Side-chain swaps in a minibinder against a streptococcal autolysin regulatory protein

The target was the autolysin regulatory protein of Streptococcus, or possibly one domain of it.

Target sequence: MMEGASLIFLDTMIDEKKTIAITKRYLKQYPRLKTIARTTTSLQSNWNVSDKVKTGTTRNTQEDRLLNAIAVSQEVEEIERAISNLDKLYSDILTEKYIKRQKAGLALYEGFYMGKSAFYETLQTALLDFACIFKNGELLQYKDEQA

Starting binder: SGLIEEIKYLRQIATAIFDYNVGIRNVLAANDHPKAEFYKNLMSIMKDIDQDLISQLSELGDYDDDDENMPDAFDEKEVKELGEAHGEYLVSQQ

Here is the predicted structure of the unmutated complex.
Amino acid sequence: MMEGASLIFLDTMIDEKKTIAITKRYLKQYPRLKTIARTTTSLQSNWNVSDKVKTGTTRNTQEDRLLNAIAVSQEVEEIERAISNLDKLYSDILTEKYIKRQKAGLALYEGFYMGKSAFYETLQTALLDFACIFKNGELLQYKDEQA
Amino acid sequence: SGLIEEIKYLRQIATAIFDYNVGIRNVLAANDHPKAEFYKNLMSIMKDIDQDLISQLSELGDYDDDDENMPDAFDEKEVKELGEAHGEYLVSQQ
């Protein structure tokens, strides 16, 4: 009985390497997402000014673009909120690397008084913590059962 | 085909030279050695070179400048320790 419960818990173990890799790939999209989100105000203004209600099931390209921009804006807010809820060092590292993107390489590492190895080790922890917080763990990856 | 790989290798070299000079500069600064500023300037030059190499990667369409997975041809700790040893040698020459 207890051994069966232990096997179930092993199926839920987090695959840290896979989680880190997926979280990196997701956060690298932030500049594109932010650009789309910045156009939301203009699209919302055009929508409100038209004051038109599309009846029936017809959707048009402009309506679809507005709804997508709103969804993307909400996604950007979720990213920024999750980063802001991390411990300061992790929040600052993720902000500089994925949000501001003003420094890279040696300048980035020295800005945190770290070498390359220490920087990336700390980054891995920051990415795991972000993955735990973002949308209630939506980015977490779990280990497969053994073959 | 190999240009991106060559640039990434040059970044590994620049990083190693930077770490070596960090080791030297830290020992010299701790001993008030007059050449500590020279090695600090070499560190700054390597940062500028690294920025130029990153810019070249960006121009070639490799905007992911994540260097975590590049082969580590130069152990960061060992290179810094070699620099510290050289800095201690320079102090001993005073």

All structures and effects on binding described here came from computation, not experiment.

The first mutant changed threonine 15 to methionine in the binder's first helix, where Thr15 had rested against target Leu106. It was predicted to bind far more avidly than the starting design and became the parent for further swaps. Met15 touched the same leucine, and its longer, nonpolar side chain probably covered that hydrophobic surface more fully.

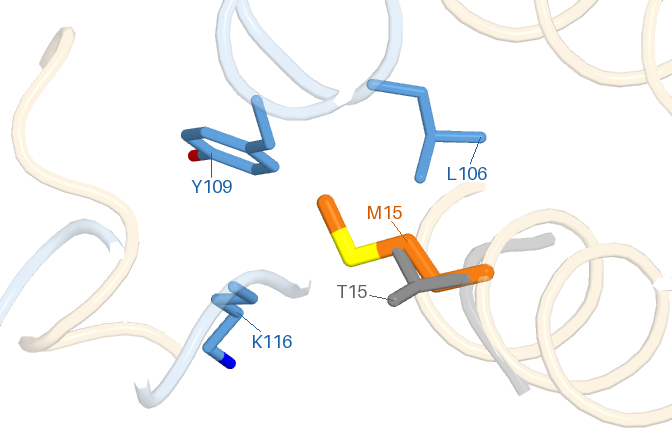
Threonine 15 to methionine beside target Leu106, Tyr109 and Lys116, with the old side chain gray, the new one orange and target residues blue. Throughout, dashed lines are the polar contacts of just the one model drawn; the text goes by what most predictions agree on, which may be fewer bonds.

The next mutant returned methionine 15 to threonine and changed asparagine 21 to phenylalanine in the same helix. Met15 had touched target Leu106, while Asn21 had no stable target contact. Relative to the parent, the pair made the modelled interaction stronger, and both swaps were kept.

Binder Thr15 now reached target Lys116 as well as Leu106, Phe18 met target Tyr109, Val22 met target Met114, and Asp19 hydrogen-bonded to the Lys116 backbone. Salt bridges from binder Lys47 and Asp65 were lost. As the only remaining difference from the start, Phe21 accounted for the gain over that design. It made no lasting target contact, so it may have acted by changing how the helix sat.

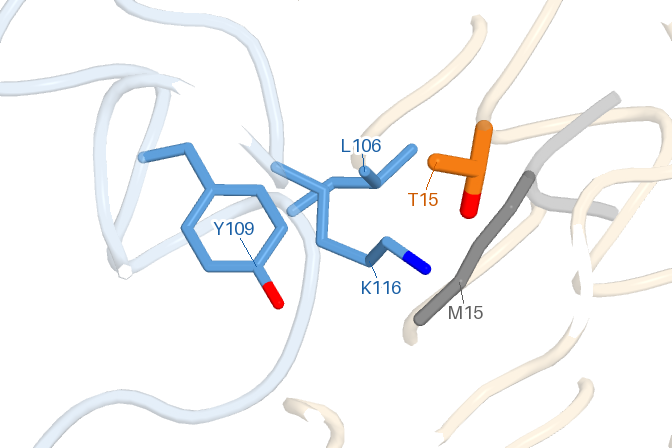
Methionine 15 to threonine, with target Leu106, Tyr109 and Lys116.

Arginine 25 to tyrosine replaced a first-helix residue that lay against target Tyr113. The swap was expected to leave the binder about as able to bind, and the parent stayed. Tyr25 also lay against Tyr113, suggesting that either a ring or arginine's long stem could cover it.

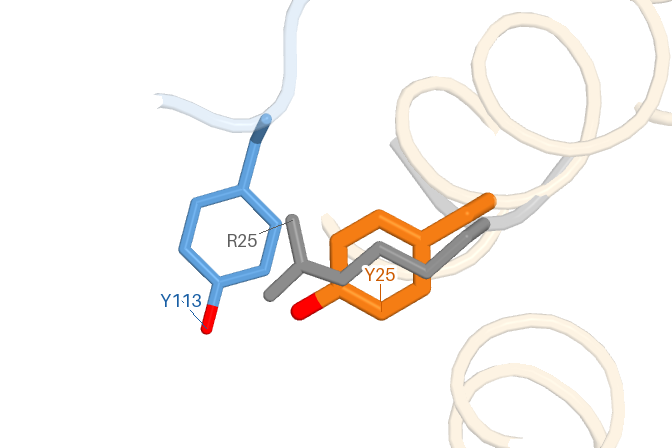
Arginine 25 to tyrosine, with target Tyr113.

Alanine 30 to glutamate was built from the parent at a first-helix position with no regular target partner. It was computed to be neither the stronger nor the weaker binder and was set aside. Glu30 found no partner either, its charge presumably too distant to matter.

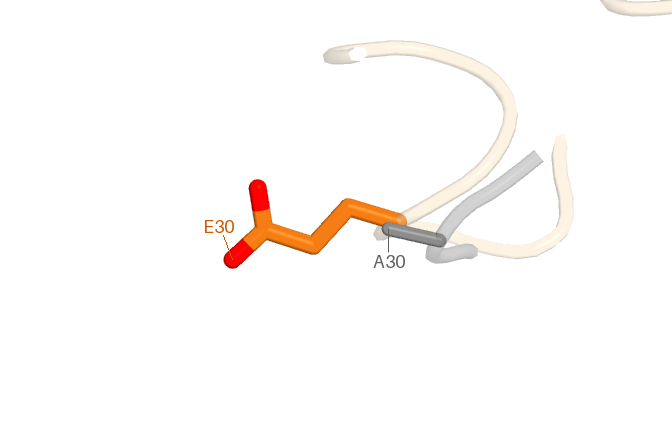
Alanine 30 to glutamate, with no target residue near enough to draw.

Serine 58 to lysine altered a second-helix residue that did not engage the target. Predicted binding was preserved, and the parent was retained. Lys58 also stayed clear of the target, and a new contact between binder Asp19 and target Gly115 brought no evident benefit.

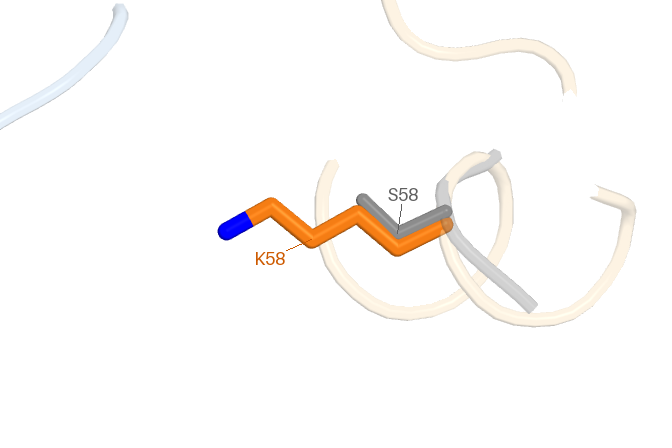
Serine 58 to lysine, with no target residue near enough to draw.

Aspartate 67 to asparagine removed a charge from the binder's loop, where Asp67 had leaned on target Tyr120 and hydrogen-bonded to it through its own backbone. When the swap was introduced, the modelled complex was about as tight, and the parent stayed. Asn67 only grazed target Gly105, Tyr109, Lys116 and Tyr120, so the original contacts probably contributed little.

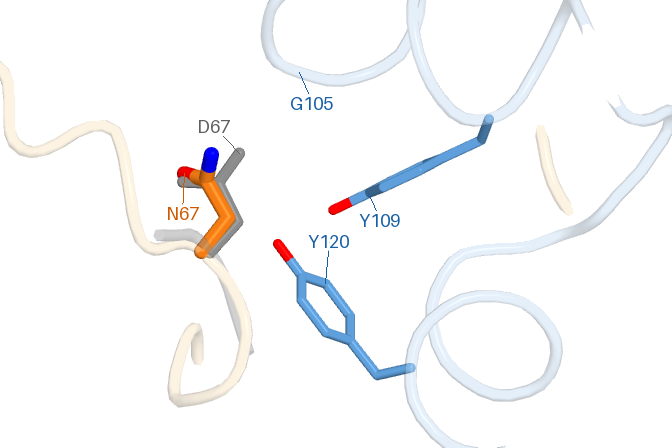
Aspartate 67 to asparagine, with target Gly105, Tyr109 and Tyr120.

Lysine 47 to arginine changed a second-helix residue that lay across target Leu106, Ala107 and Glu110. The mutant was predicted to bind about as well as the parent and was not kept. Arg47 held those contacts and added a salt bridge to Glu110, which also gained a hydrogen bond from binder Ser44. Either long, positive side chain seemed to suit the site, and the cost of shedding water may have offset the extra polar bonds.

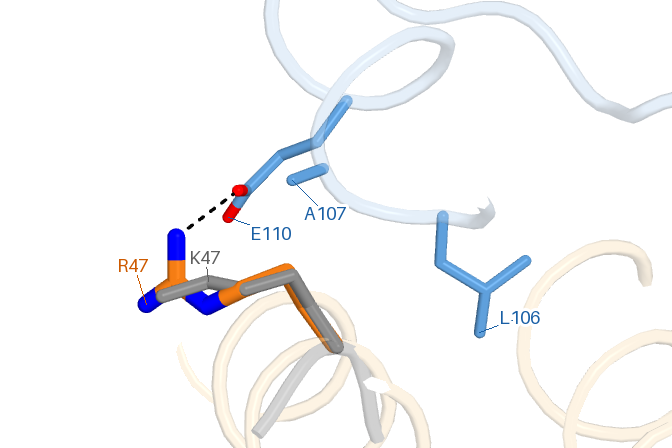
Lysine 47 to arginine, with target Leu106, Ala107 and Glu110.

Glutamine 51 to valine replaced a second-helix residue that hydrogen-bonded to the backbone of target Ala104. Relative to the parent, it made the computed interaction neither stronger nor weaker and was dropped. The valine side chain could not form that bond and only brushed target Ala107, so the bond appeared dispensable, although a new salt bridge from binder Asp65 to target Arg101 may have compensated.

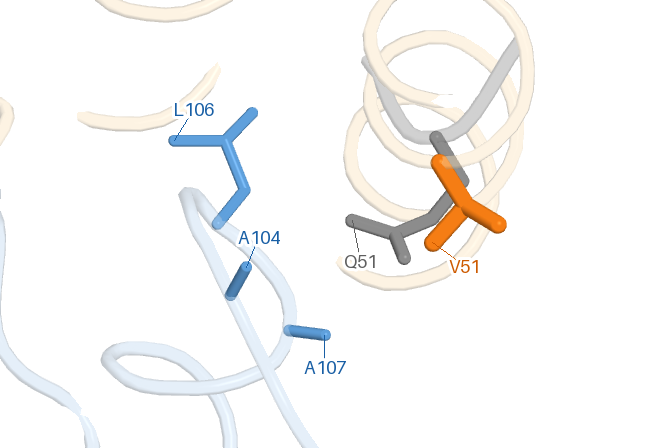
Glutamine 51 to valine, with target Ala104, Leu106 and Ala107.

Isoleucine 24 to valine, in the first helix, was combined with serine 58 to lysine. Neither original residue consistently touched the target. The binder was expected to remain just as able to bind, and the parent stood. Both new residues also lay outside the interface, and the result matched that of Lys58 alone.

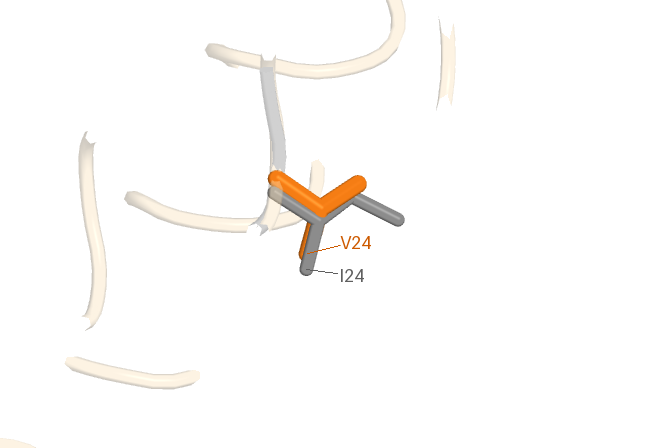
Isoleucine 24 to valine, with no target residue near enough to draw.

Lysine 47 to glutamate was built from the parent, reversing the charge that lay against target Leu106, Ala107 and Glu110. It was predicted to be much the weaker binder and was discarded. Glu47 still touched Leu106 and Ala107 but lost Glu110, probably through repulsion between the carboxylates. Binder Thr15 and Asp19 also let go of target Lys116, and binder Phe18 of target Tyr109. New salt bridges elsewhere did not make up the loss.

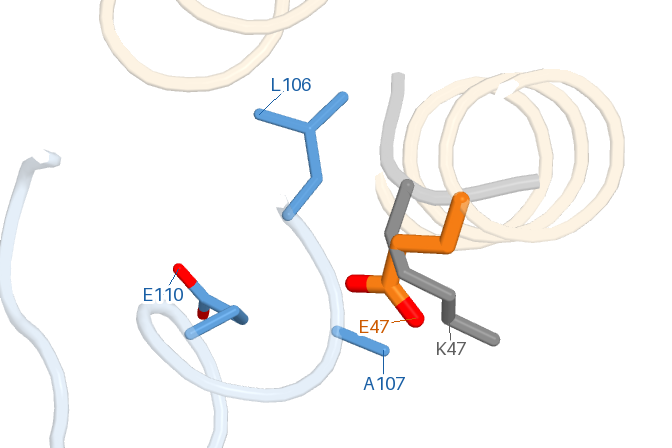
Lysine 47 to glutamate, with target Leu106, Ala107 and Glu110.

Phenylalanine 18 to tryptophan enlarged a first-helix ring seated against target Leu106, Tyr109 and Glu110. Modelled binding was preserved, and the parent stayed. Trp18 kept those partners and hydrogen-bonded to the backbone of target Met114, while binder Lys47 regained its salt bridge to Glu110. The site apparently had room for a larger aromatic group without rewarding it.

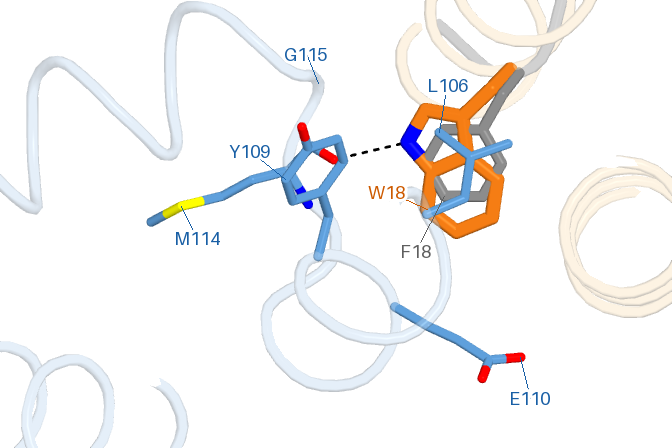
Phenylalanine 18 to tryptophan, with target Leu106, Tyr109, Glu110, Met114 and Gly115.

Glutamate 76 to aspartate shortened a third-helix residue that both touched and hydrogen-bonded to target Ser117. With this swap, the predicted complex was essentially no tighter or looser, and the parent was retained. Asp76 kept the hydrogen bond but lost the packing, which therefore seemed to matter little.

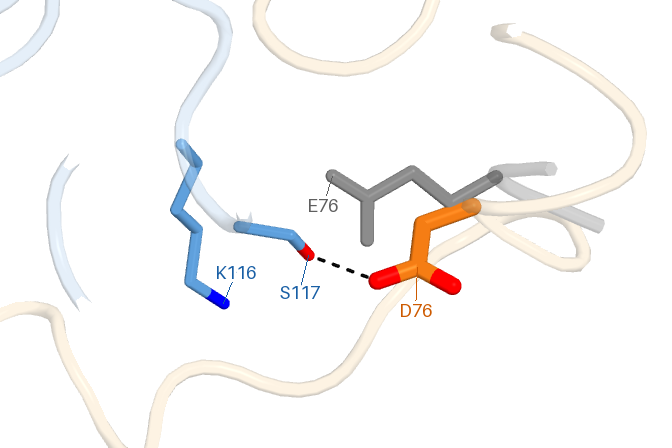
Glutamate 76 to aspartate, with target Lys116 and Ser117.

Asparagine 26 to isoleucine was paired with methionine 43 to lysine. In the first helix, Asn26 had hydrogen-bonded to the backbone of target Tyr113; in the second, Met43 had only skimmed target Glu110 and Tyr113. The mutant was expected to bind far less avidly than the parent and was rejected.

Lys43 formed a salt bridge to Glu110, but Ile26 had no stable partner, and binder Thr15, Phe18 and Asp19 lost the same contacts as in the Glu47 mutant. Removing the Asn26 bond may have loosened the first helix, or Lys43 may have shifted the fit. Neither swap was tested alone.

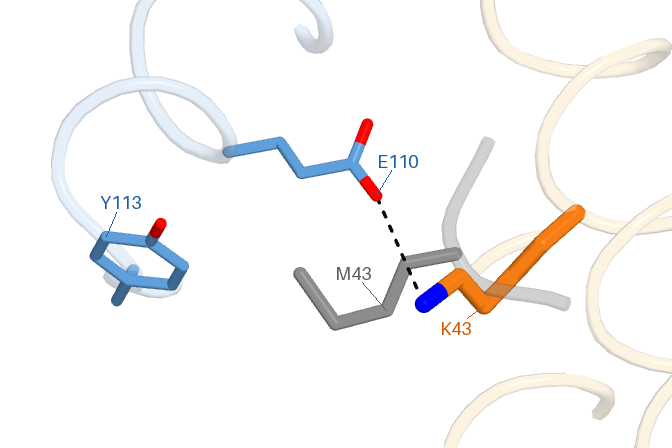
Methionine 43 to lysine, with target Glu110 and Tyr113.

Aspartate 50 to methionine and isoleucine 54 to phenylalanine were made together in the second helix. Asp50 had touched target Leu106 and hydrogen-bonded to its backbone, and Ile54 had rested on target Ala104. Relative to the parent, the pair made the predicted interaction far weaker and was not kept. The mutant could not be placed reliably on the target, so its contacts were unknown. Methionine's inability to replace the hydrogen bond and crowding by the phenyl ring were both plausible causes.

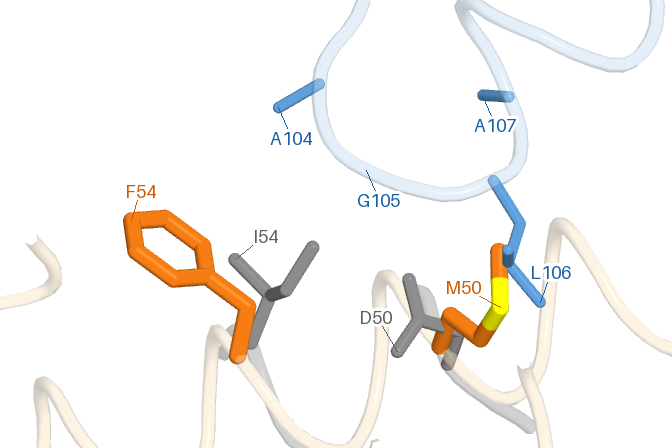
Isoleucine 54 to phenylalanine and aspartate 50 to methionine, overlaid on the parent's pose, with target Ala104, Gly105, Leu106 and Ala107.

Phenylalanine 18 to leucine came with glutamate 68 to aspartate. Phe18 had contacted target Leu106, Tyr109 and Glu110. Glu68, in the binder's loop, had formed a salt bridge to target Lys24, touched target Tyr120 and hydrogen-bonded to target Gln124. The swaps were computed to leave the binder less able to bind, and the parent stayed.

Leu18 no longer reached Glu110, Asp68 kept only Tyr120, and binder Asp19 lost its bond to target Lys116. Both new side chains probably had too little reach, but their effects could not be separated.

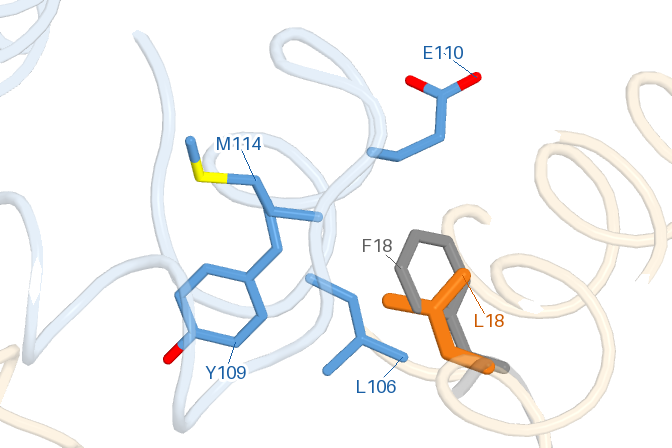
Phenylalanine 18 to leucine, with target Leu106, Tyr109, Glu110 and Met114.

A loop mutant built from the parent carried aspartate 67 to alanine and methionine 70 to aspartate. Asp67 had touched target Tyr120 and Met70 target Lys116, each also hydrogen-bonding through its own backbone. Predicted binding was neither stronger nor weaker, and the swaps were not adopted.

Ala67 had no persistent contact, while Asp70 kept the backbone bond. Binder Glu68 lost target Lys24 and Gln124, and binder Glu76 lost its bond to target Ser117. In exchange, binder Asp66 paired with target Lys28 and binder Asn69 met Tyr120, suggesting a loop able to trade one set of contacts for another.

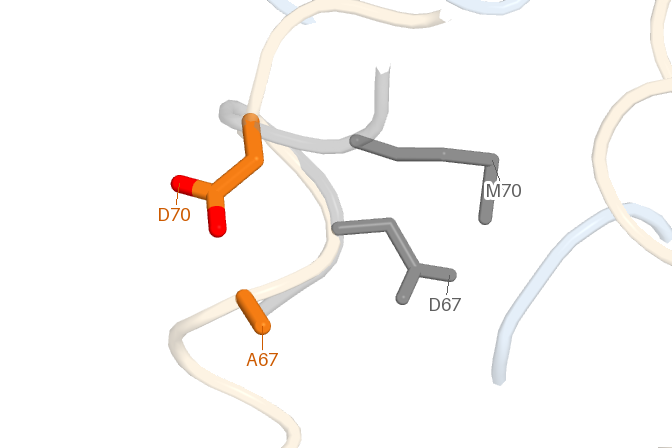
Aspartate 67 to alanine and methionine 70 to aspartate, with the parent overlaid on the new pose and no target residue near enough to draw.

The best design overall was the second mutant, which differed from the start only by asparagine 21 to phenylalanine. It was predicted to bind far better than the start, and its interface was modelled with confidence.

Final binder: SGLIEEIKYLRQIATAIFDYFVGIRNVLAANDHPKAEFYKNLMSIMKDIDQDLISQLSELGDYDDDDENMPDAFDEKEVKELGEAHGEYLVSQQ

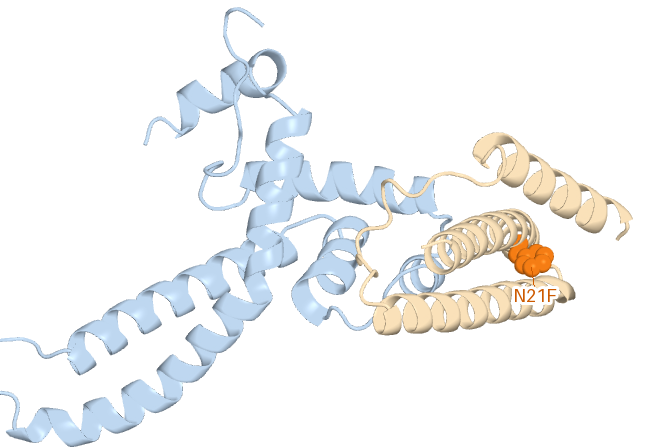
The whole final complex, with the target pale blue, the binder pale orange and the changed side chain, Phe21, as orange spheres.

The predictions favored a binder whose first two helices covered the target from Ala104 to Lys116. On the binder, that meant phenylalanine at 21, apparently acting indirectly, lysine or arginine at 47 facing target Glu110, and probably an aromatic ring at 18 against target Leu106 and Tyr109. Methionine at 15 helped the starting design but was never tried alongside Phe21. The favored design also reached the target's backbone with the short polar side chains of Asp19, Asn26 and Asp50, although none of these was swapped alone.

Binder positions 24, 25, 30, 51, 58, 67, 70 and 76 tolerated the swaps tried, and extra salt bridges did not in themselves improve predicted binding. The predictions argued against a negative charge at 47, isoleucine at 26 combined with lysine at 43, bulkier hydrophobic residues at 50 and 54 together, and shortening both 18 and 68.